Editing a minibinder against a Pseudonocardia anti-sigma factor antagonist

The surface this binder covers on its target, an anti-sigma factor antagonist from Pseudonocardia, consists of two loops and parts of two helices. One loop carries acidic side chains, the other offers exposed backbone, and the helices mix hydrophobic and polar residues. The binder is 64 residues long. All structures and binding outcomes here are computed, not measured.

Target sequence: MDPLPRPGPPLSPLALSAQRAGEALVVSVAGELDSATTPELEALLDRHRLPAPRHLVLDLAGITFVSSAGVNLLVEMADVPAHGPALHLAGTQNRVVSRLLEITGLTGVFCLHPTVEDALAEI

Starting binder: MKEFYYSKPISQEEAERLAKERGADEVLVEEIKGRLYFNLYFPDGTAHIYPAAKNLKHPFILRR

The predicted pose of the binder on its target:
């Protein structure tokens, strides 16, 4: 009889996944995006820096909490040098996301899409 | 919007922890007359507002 698996480390309150779709990198971001978890998203983006995608799609449909640290990272990703990926935000019908855009007045800063499918159709 | 003001300064990490404990879904930093505040926004449209302690790490700041 095999021993039971050891419990893994505690799971992060931020769940990330990444997938390439043509010239886009699609990153799903779910849970809490704040000062404690933004380094995890930054590390994922660094790991996928090469080959450089032309587009970055952040799917925010699963976001449940966002802080000013999370907003700062999103704004930084939107304000990239000419050779960085063009940012698209998906999952924008999520109430946390829509309320955030209303409070911050940042709707015009981002390319917004209801879904990843919509974002990919525009690329 | 119904606002609740508090006098105790809190850190960035404390604001995020407190917000999650109480059911807020956004915590934003606002500068009012040169002072920084954490605004904890709740789904019912209320806000709880605390002075920010020093040493914020790269926050996005709302300005009035």
């Amino acid at each position: 009889m095999d021993p039971l698996p050891r419990p893994g480390p505690p799971l992060s309150p931020l769940a990330l996944s990444a997938q390439r779709a043509g010239e886009a990198l699609v990153v799903s971001v779910a849970g809490e995006l704040d000062s404690a978890t933004t380094p995890e998203l930054e590390a994922l983006l660094d790991r996928h820096r090469l080959p450089a995608p032309r587009h970055l799609v952040l799917d925010l449909a699963g976001i449940t909490f966002v802080s000013s640290a999370g907003v700062n990272l999103l704004v930084e990703m939107a304000d990239v040098p000419a050779h960085g990926p063009a940012l698209h935000l998906a999952g924008t019908q999520n109430r946390v996301v829509s309320r955030l855009l209303e409070i911050t007045g940042l709707t015009g800063v981002f390319c917004l899409h209801p879904t990843v499918e919509d974002a990919l159709a525009e690329i | 919007m119904k606002e609740f003001y508090y006098s105790k300064p809190i850190s960035q990490e404390e604001a995020e922890r407190l917000a999650k404990e109480r059911g807020a879904d956004e915590v934003l930093v606002e500068e009012i007359k040169g002072r920084l505040y954490f605004n904890l926004y709740f789904p019912d449209g209320t806000a709880h507002i605390y002075p920010a302690a020093k040493n914020l790490k790269h926050p996005f700041i709302l300005r009035r």

At the start, the binder's first helix lies against target Glu32, Asp34, Ser35, Phe65 and Ser67. Its second strand pairs with the backbone of target Val66 and Ser68, and a later loop rests on the target's helices. Each step edits the best design so far and is compared with it.

Let's begin with K20Q/L28M, which is predicted to hurt binding badly. Binder Lys20, in the first helix, forms salt bridges with target Glu32 and Asp34, while binder Leu28, in the second strand, sits against target Ser68, Leu100, Ile103 and Thr104. The variant cannot be placed reliably on the target. Either the lost charge or the more flexible methionine could be responsible.

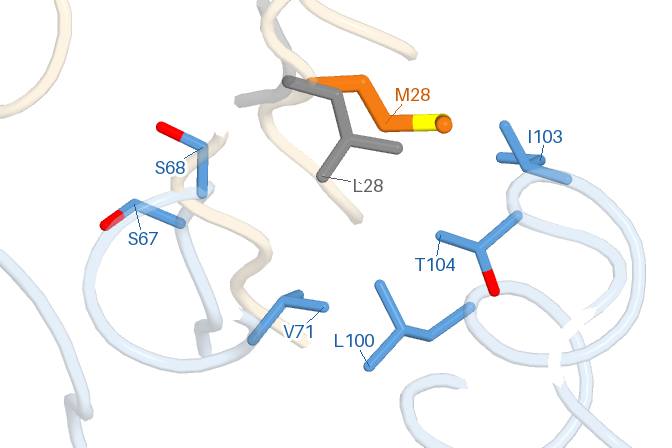
L28M laid onto the earlier pose near target Leu100, Ile103 and Thr104, with the old side chain gray, the new one orange and target residues blue. Here and below, any dashes link polar atoms that lie close in one sampled model; the text goes by what most predictions agree on, which may be fewer bonds.

With L28A in place, the target is predicted to be engaged far worse, and again no dependable complex emerges. This edit isolates position 28. Alanine's methyl group probably cannot reach target Leu100 and Ile103, leaving a gap where leucine covers hydrophobic surface.

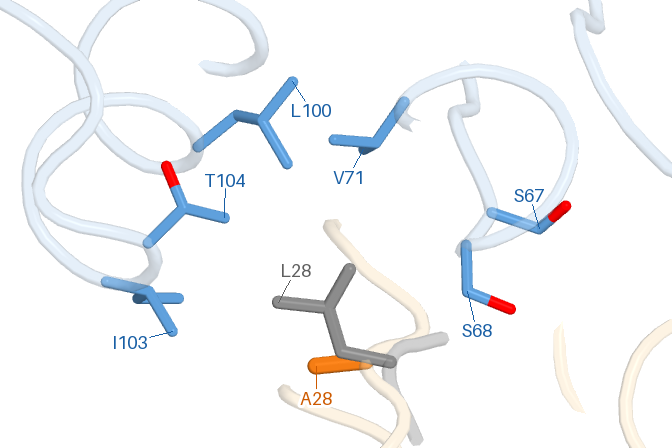
L28A laid onto the earlier pose, beside target Val71, Leu100, Ile103 and Thr104.

The modeled complex suggests that E16N/F60Y greatly loosens binding. Binder Glu16, in the first helix, hydrogen-bonds to target Ser35 and Ser67. Binder Phe60, in the later loop, nestles among target Val71, Asn72, Val75, Thr104 and Leu106. Asparagine is shorter and uncharged, and tyrosine brings a hydroxyl into largely hydrophobic surroundings. The variant's position is uncertain, and the two effects cannot be separated.

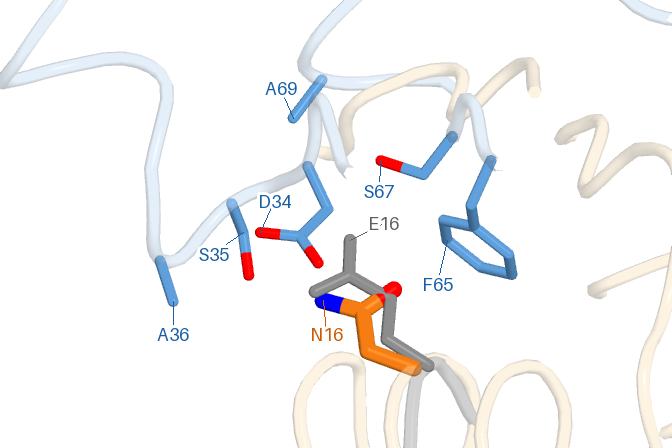
E16N laid onto the earlier pose, near target Asp34, Ser35 and Ser67.

Next is A19V/K20L, which is predicted to hurt binding. Binder Ala19 and Lys20 both touch target Phe65, so more hydrophobic side chains might seem suitable. But leucine cannot form salt bridges with target Glu32 and Asp34, and valine is bulkier than alanine and less comfortable in a helix. Either could explain why the variant finds no convincing placement.

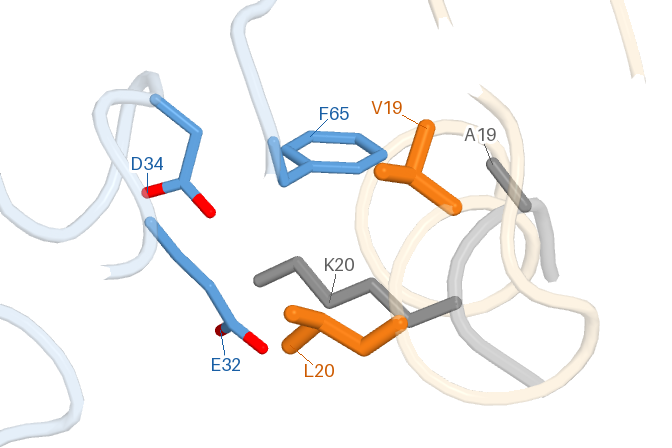
A19V and K20L laid onto the earlier pose, with target Glu32, Asp34 and Phe65.

With Q12E/I32K in place, the target is predicted to be engaged far better, and both edits are carried forward. Binder position 12, in the first helix, touches target Ser35 before and after. Binder position 32, in the second strand, has no lasting target contact in either form. Elsewhere, binder Glu26 trades target Arg99 for Leu100, and binder Phe60 loses a backbone-to-backbone hydrogen bond with target Ser68. These shifts do not explain so large a gain, and neither edit can take the credit alone.

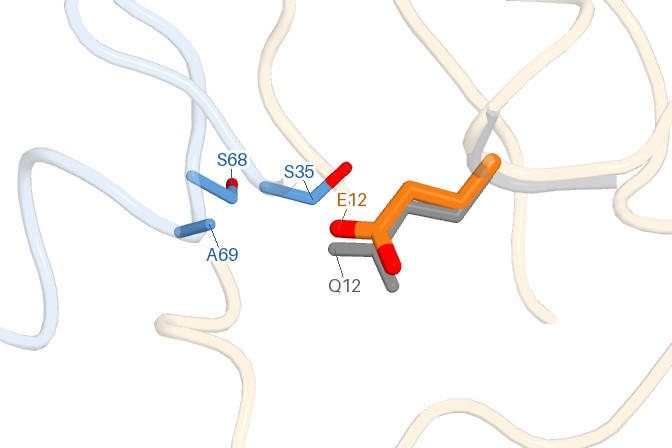
Q12E beside target Ser35, Ser68 and Ala69.

The modeled complex suggests that F60E loosens binding. The phenylalanine ring touches target Ser68, Val71, Asn72, Thr104 and Leu106, whereas glutamate keeps only Asn72. Binder Leu28 also loses target Thr104, and binder Leu62 loses target Ile103. A charged side chain seems poorly suited to this patch, and the ring may help seat its neighbors.

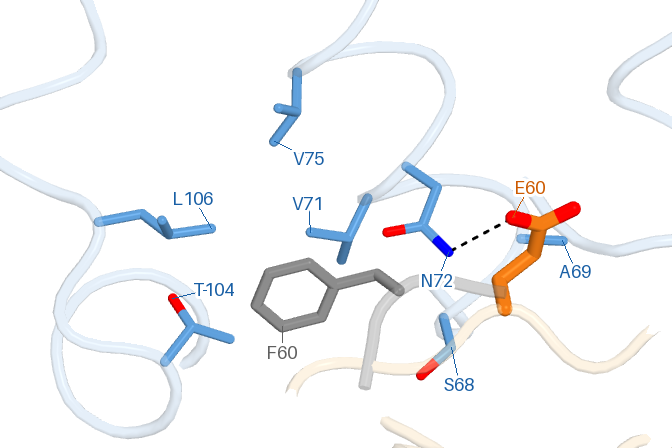
F60E among target Ser68, Val71, Asn72, Val75, Thr104 and Leu106.

Consider V27I, which is predicted to hurt binding severely. Binder Val27 touches target Phe65 and makes the second strand's backbone hydrogen bonds to target Val66 and Ser68. Isoleucine keeps all of this and also touches target Ser67, so the contacts do not account for the loss. Its extra carbon may crowd the closely paired chains.

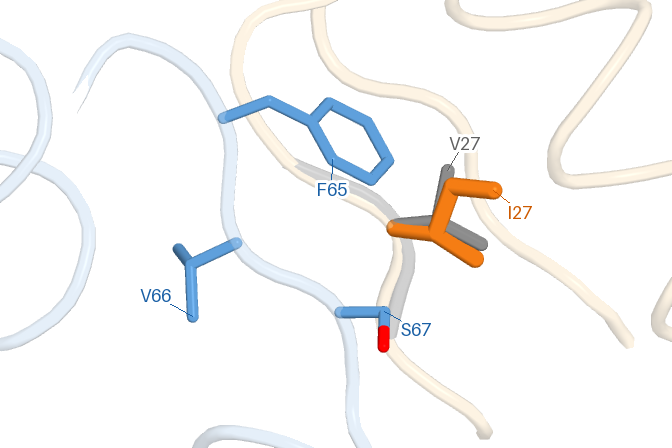
V27I against target Phe65, Val66 and Ser67.

With L28Y in place, the target is predicted to be engaged about as well as by the best design so far. Tyrosine retains leucine's contacts with target Leu100, Ile103 and Thr104 and extends to Val66, Ser67 and Val71, while binder Glu26 rearranges around target Arg99 and Leu100. The site evidently has room for a ring, but the wider contact brings no clear benefit, so Leu28 stays.

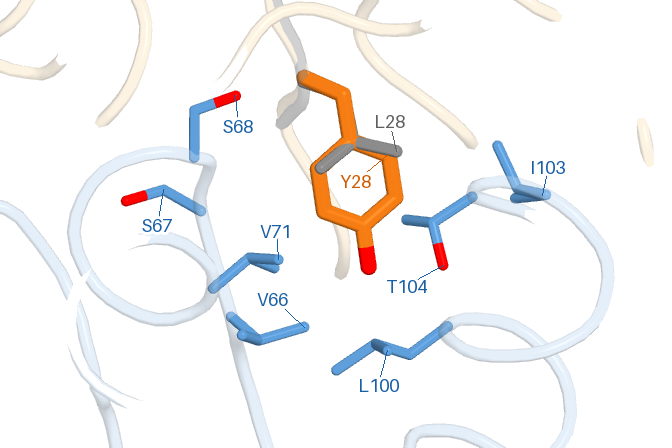
L28Y among target Val66, Ser67, Val71, Leu100, Ile103 and Thr104.

The modeled complex suggests that E16Q sharply loosens binding. Binder Glu16 lies close to target Asp34, so removing its negative charge might be expected to relieve repulsion. Yet with glutamine, which is almost the same shape, the binder has no reliable placement. The likely reason is that a carboxylate is better at accepting hydrogen bonds from target Ser35 and Ser67, and that this outweighs the nearby like charge.

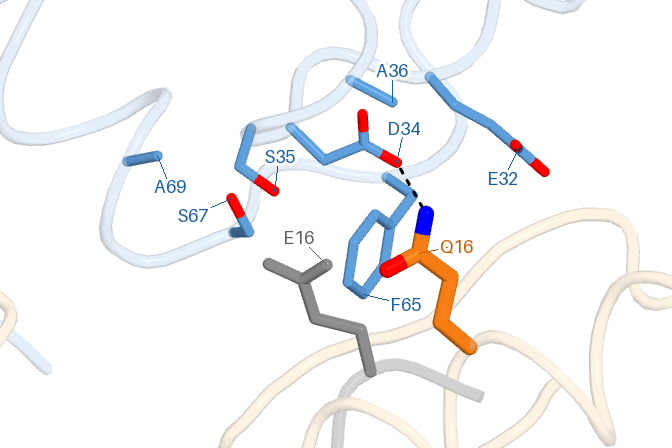
E16Q near target Asp34, Ser35, Phe65 and Ser67.

Now take D25E/L28K, which is predicted to hurt binding badly. Binder Asp25, in the second strand, pairs with the backbone of target Val66, touches Val96 and forms a salt bridge with Arg95. Glutamate keeps the charge but lengthens the side chain, while lysine at binder position 28 would bring a charge against target Leu100 and Ile103. No trustworthy complex results. The lysine is the stronger suspect chemically, though it is not tested alone.

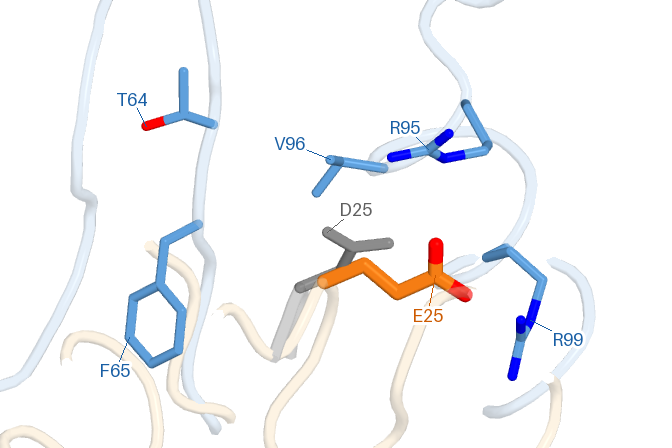
D25E laid onto the earlier pose, near target Arg95, Val96 and Arg99.

With E12V/A24M in place, the target is predicted to be engaged far worse. Valine at binder position 12 only grazes target Ser35, which glutamate touches more fully. Binder position 24, in a loop, just brushes target Phe65 as either alanine or methionine. Binder Glu26 also loses target Leu100, and Leu28 loses target Thr104. The binder may be seated less well overall, but the cause could be either edit.

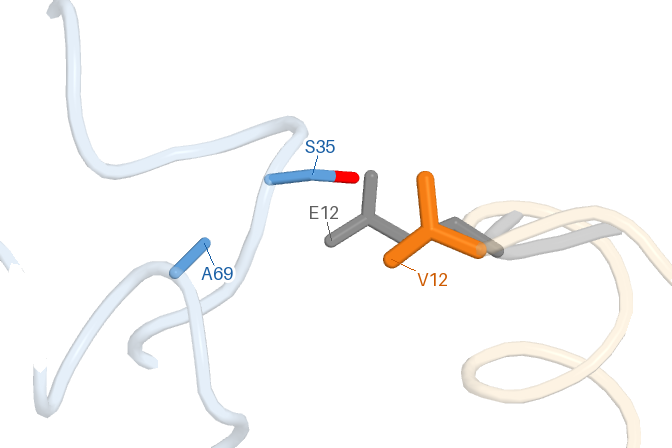
E12V beside target Ser35 and Ala69.

The modeled complex suggests that M1Q/V27T leaves binding essentially unchanged, so neither edit is kept. The binder's first residue loses a faint contact with target Arg99. Binder Thr27 preserves the backbone pairing and the contact with target Phe65, and adds Ser67 just as isoleucine does. Threonine is close to valine in size, which suggests that bulk matters more here than polarity.

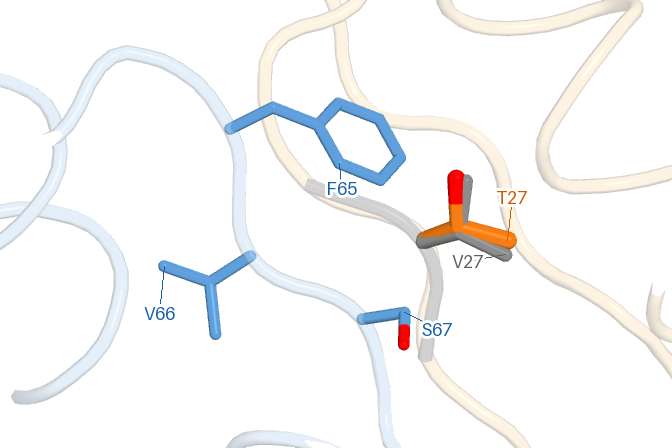
V27T against target Phe65, Val66 and Ser67.

Let's turn to E26I, which is predicted to help binding and is carried forward. Binder Glu26, in the second strand, lies against target Val66, Val96 and Leu100, a hydrophobic setting for a charge. Isoleucine keeps Val96 and Leu100 and exchanges Val66 for Arg99. Binder Val27 gains target Ser67, while binder Asp25 loses its salt bridge to target Arg95. A branched, nonpolar side chain plausibly fits this surface better, and it also suits a strand.

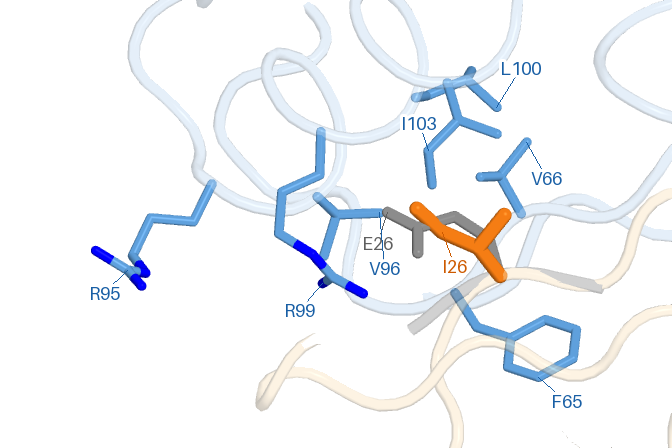
E26I among target Val66, Val96, Arg99, Leu100 and Ile103.

With K20R/F42Y in place, the target is predicted to be engaged about as well as before, and the edits are not kept. Binder Arg20 reproduces lysine's salt bridges to target Glu32 and Asp34 and its contact with Phe65. Binder position 42, in the third strand, keeps its backbone hydrogen bond to target Arg99, which need not depend on the ring's substituents.

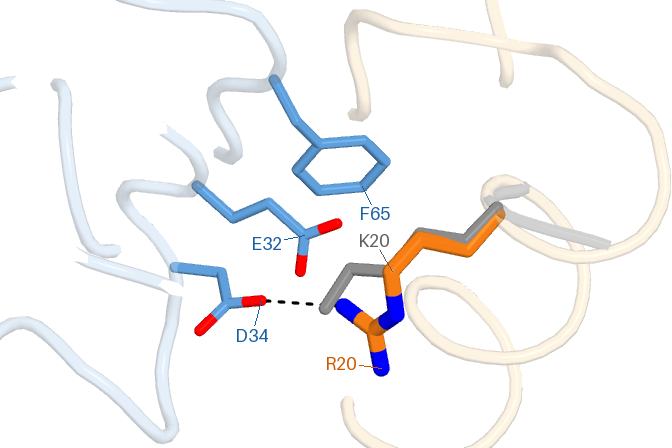
K20R with target Glu32, Asp34 and Phe65.

The modeled complex suggests that I26W greatly loosens binding. Tryptophan keeps isoleucine's contacts with target Val96, Arg99 and Leu100, reaches Ile103 and hydrogen-bonds to the backbone of Val96. However, binder Leu28 loses target Ile103, Asp25 loses a salt bridge it has been making with target Arg99, and Glu16 loses target Phe65. The large ring appears to gain its contacts by displacing others.

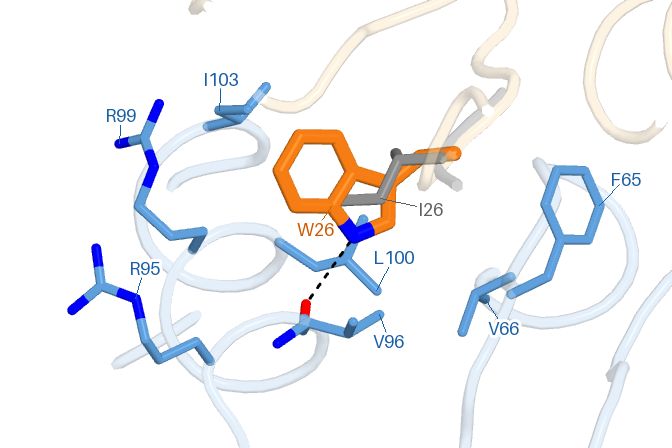
I26W among target Val96, Arg99, Leu100 and Ile103.

Next comes H58K/L62M, which is predicted to make little difference to binding and is not kept. Both residues lie in the binder's later loop. Position 58 still hydrogen-bonds to target Asn72 through its backbone, and methionine at 62 covers target Ile103 and Thr104 as leucine does. A backbone interaction and a similar hydrophobic side chain would both be expected to tolerate such changes.

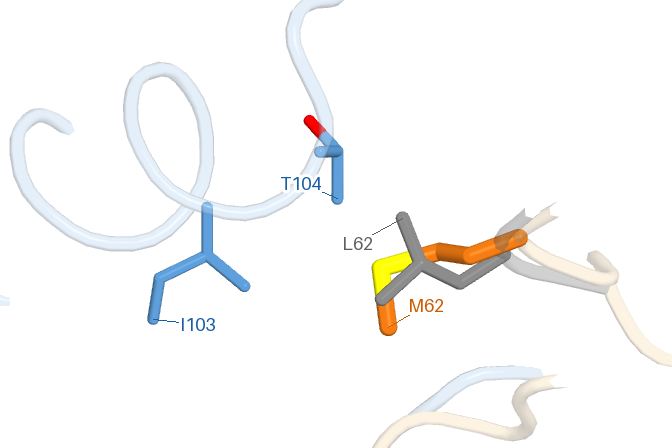
L62M against target Ile103 and Thr104.

With V29Y in place, the target is predicted to be engaged about equally well, so Val29 stays. This second-strand position keeps its backbone hydrogen bond to target Ser68, but tyrosine no longer rests against that residue. Binder His58 and Phe60 lose their backbone hydrogen bonds to target Asn72 and Ser68 respectively, apparently at little cost.

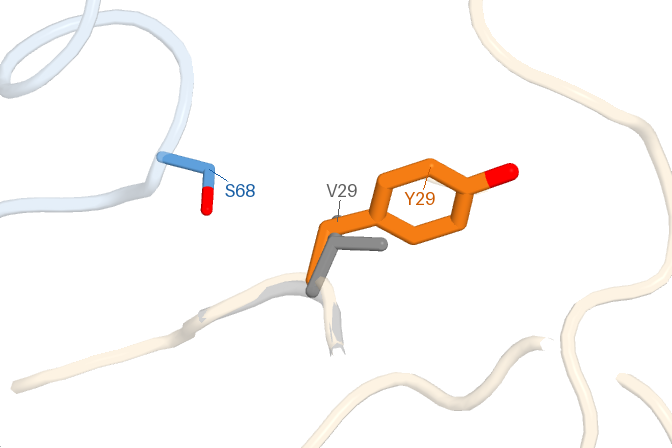
V29Y beside target Ser68.

The modeled complex suggests that E16Q/F60L loosens binding drastically, leaving the binder's position uncertain. Glutamine again replaces the carboxylate that bonds to target Ser35 and Ser67, and leucine offers less surface than phenylalanine to target Val71, Val75 and Leu106. Because E16Q alone causes a similar predicted loss, this step says little about leucine at binder position 60.

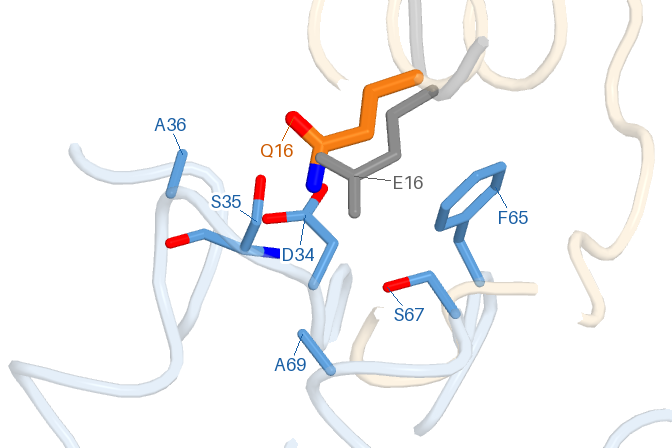
E16Q laid onto the earlier pose, near target Asp34, Ser35 and Ser67.

Consider K20R/I26V, which is predicted to hurt binding. Binder Arg20 again maintains the salt bridges to target Glu32 and Asp34. Binder Val26 touches only target Val66, giving up isoleucine's contacts with Val96, Arg99 and Leu100, and binder His58 loses its backbone hydrogen bond to target Asn72. Since arginine is tolerated alongside F42Y, the shorter valine is the likelier cause.

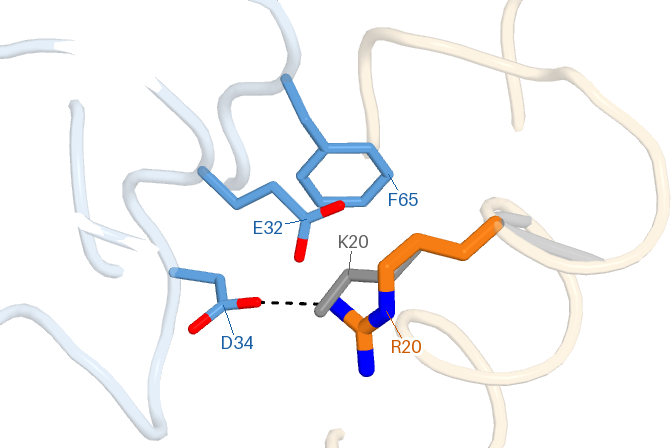
K20R near target Glu32, Asp34 and Phe65.

The best design overall carries Q12E/E26I/I32K. It is predicted to bind far better than the starting design, and its interface is modeled with confidence.

Final binder: MKEFYYSKPISEEEAERLAKERGADIVLVEEKKGRLYFNLYFPDGTAHIYPAAKNLKHPFILRR

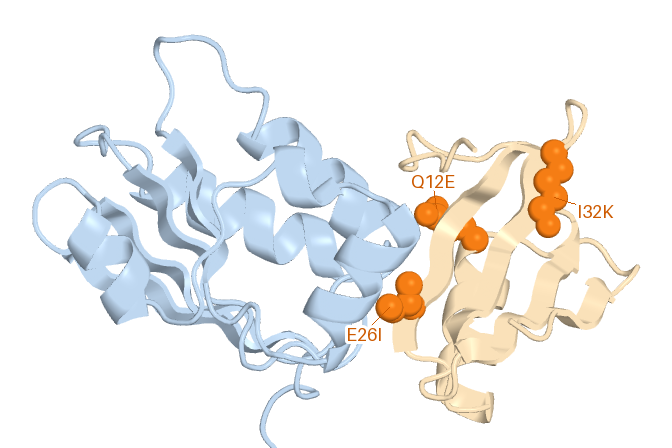
The whole final complex, with the target pale blue, the binder pale orange and the side chains that differ from the start shown as orange spheres.

Along the target's loops, the predictions favor glutamate at binder position 16 to hydrogen-bond with target Ser35 and Ser67, despite nearby Asp34. They appear to favor lysine or arginine at 20, facing target Glu32 and Asp34, although that charge is only ever removed alongside another edit. Glu12 and Lys32 are favored as a pair, for reasons the contacts leave open. The binder's second strand should stay paired with target Val66 and Ser68, with a compact valine or threonine at 27.

Against the target's helices, the predictions favor hydrophobic side chains of the right size: isoleucine at binder position 26 for target Val96 and Leu100, leucine or tyrosine at 28 for Leu100 and Ile103, phenylalanine at 60 for Val71 and Leu106, and leucine or methionine at 62 for Ile103 and Thr104. They argue against neutralizing Glu16, enlarging Val27, trimming Leu28 to alanine, putting a negative charge at 60, or replacing Ile26 with tryptophan or, probably, valine.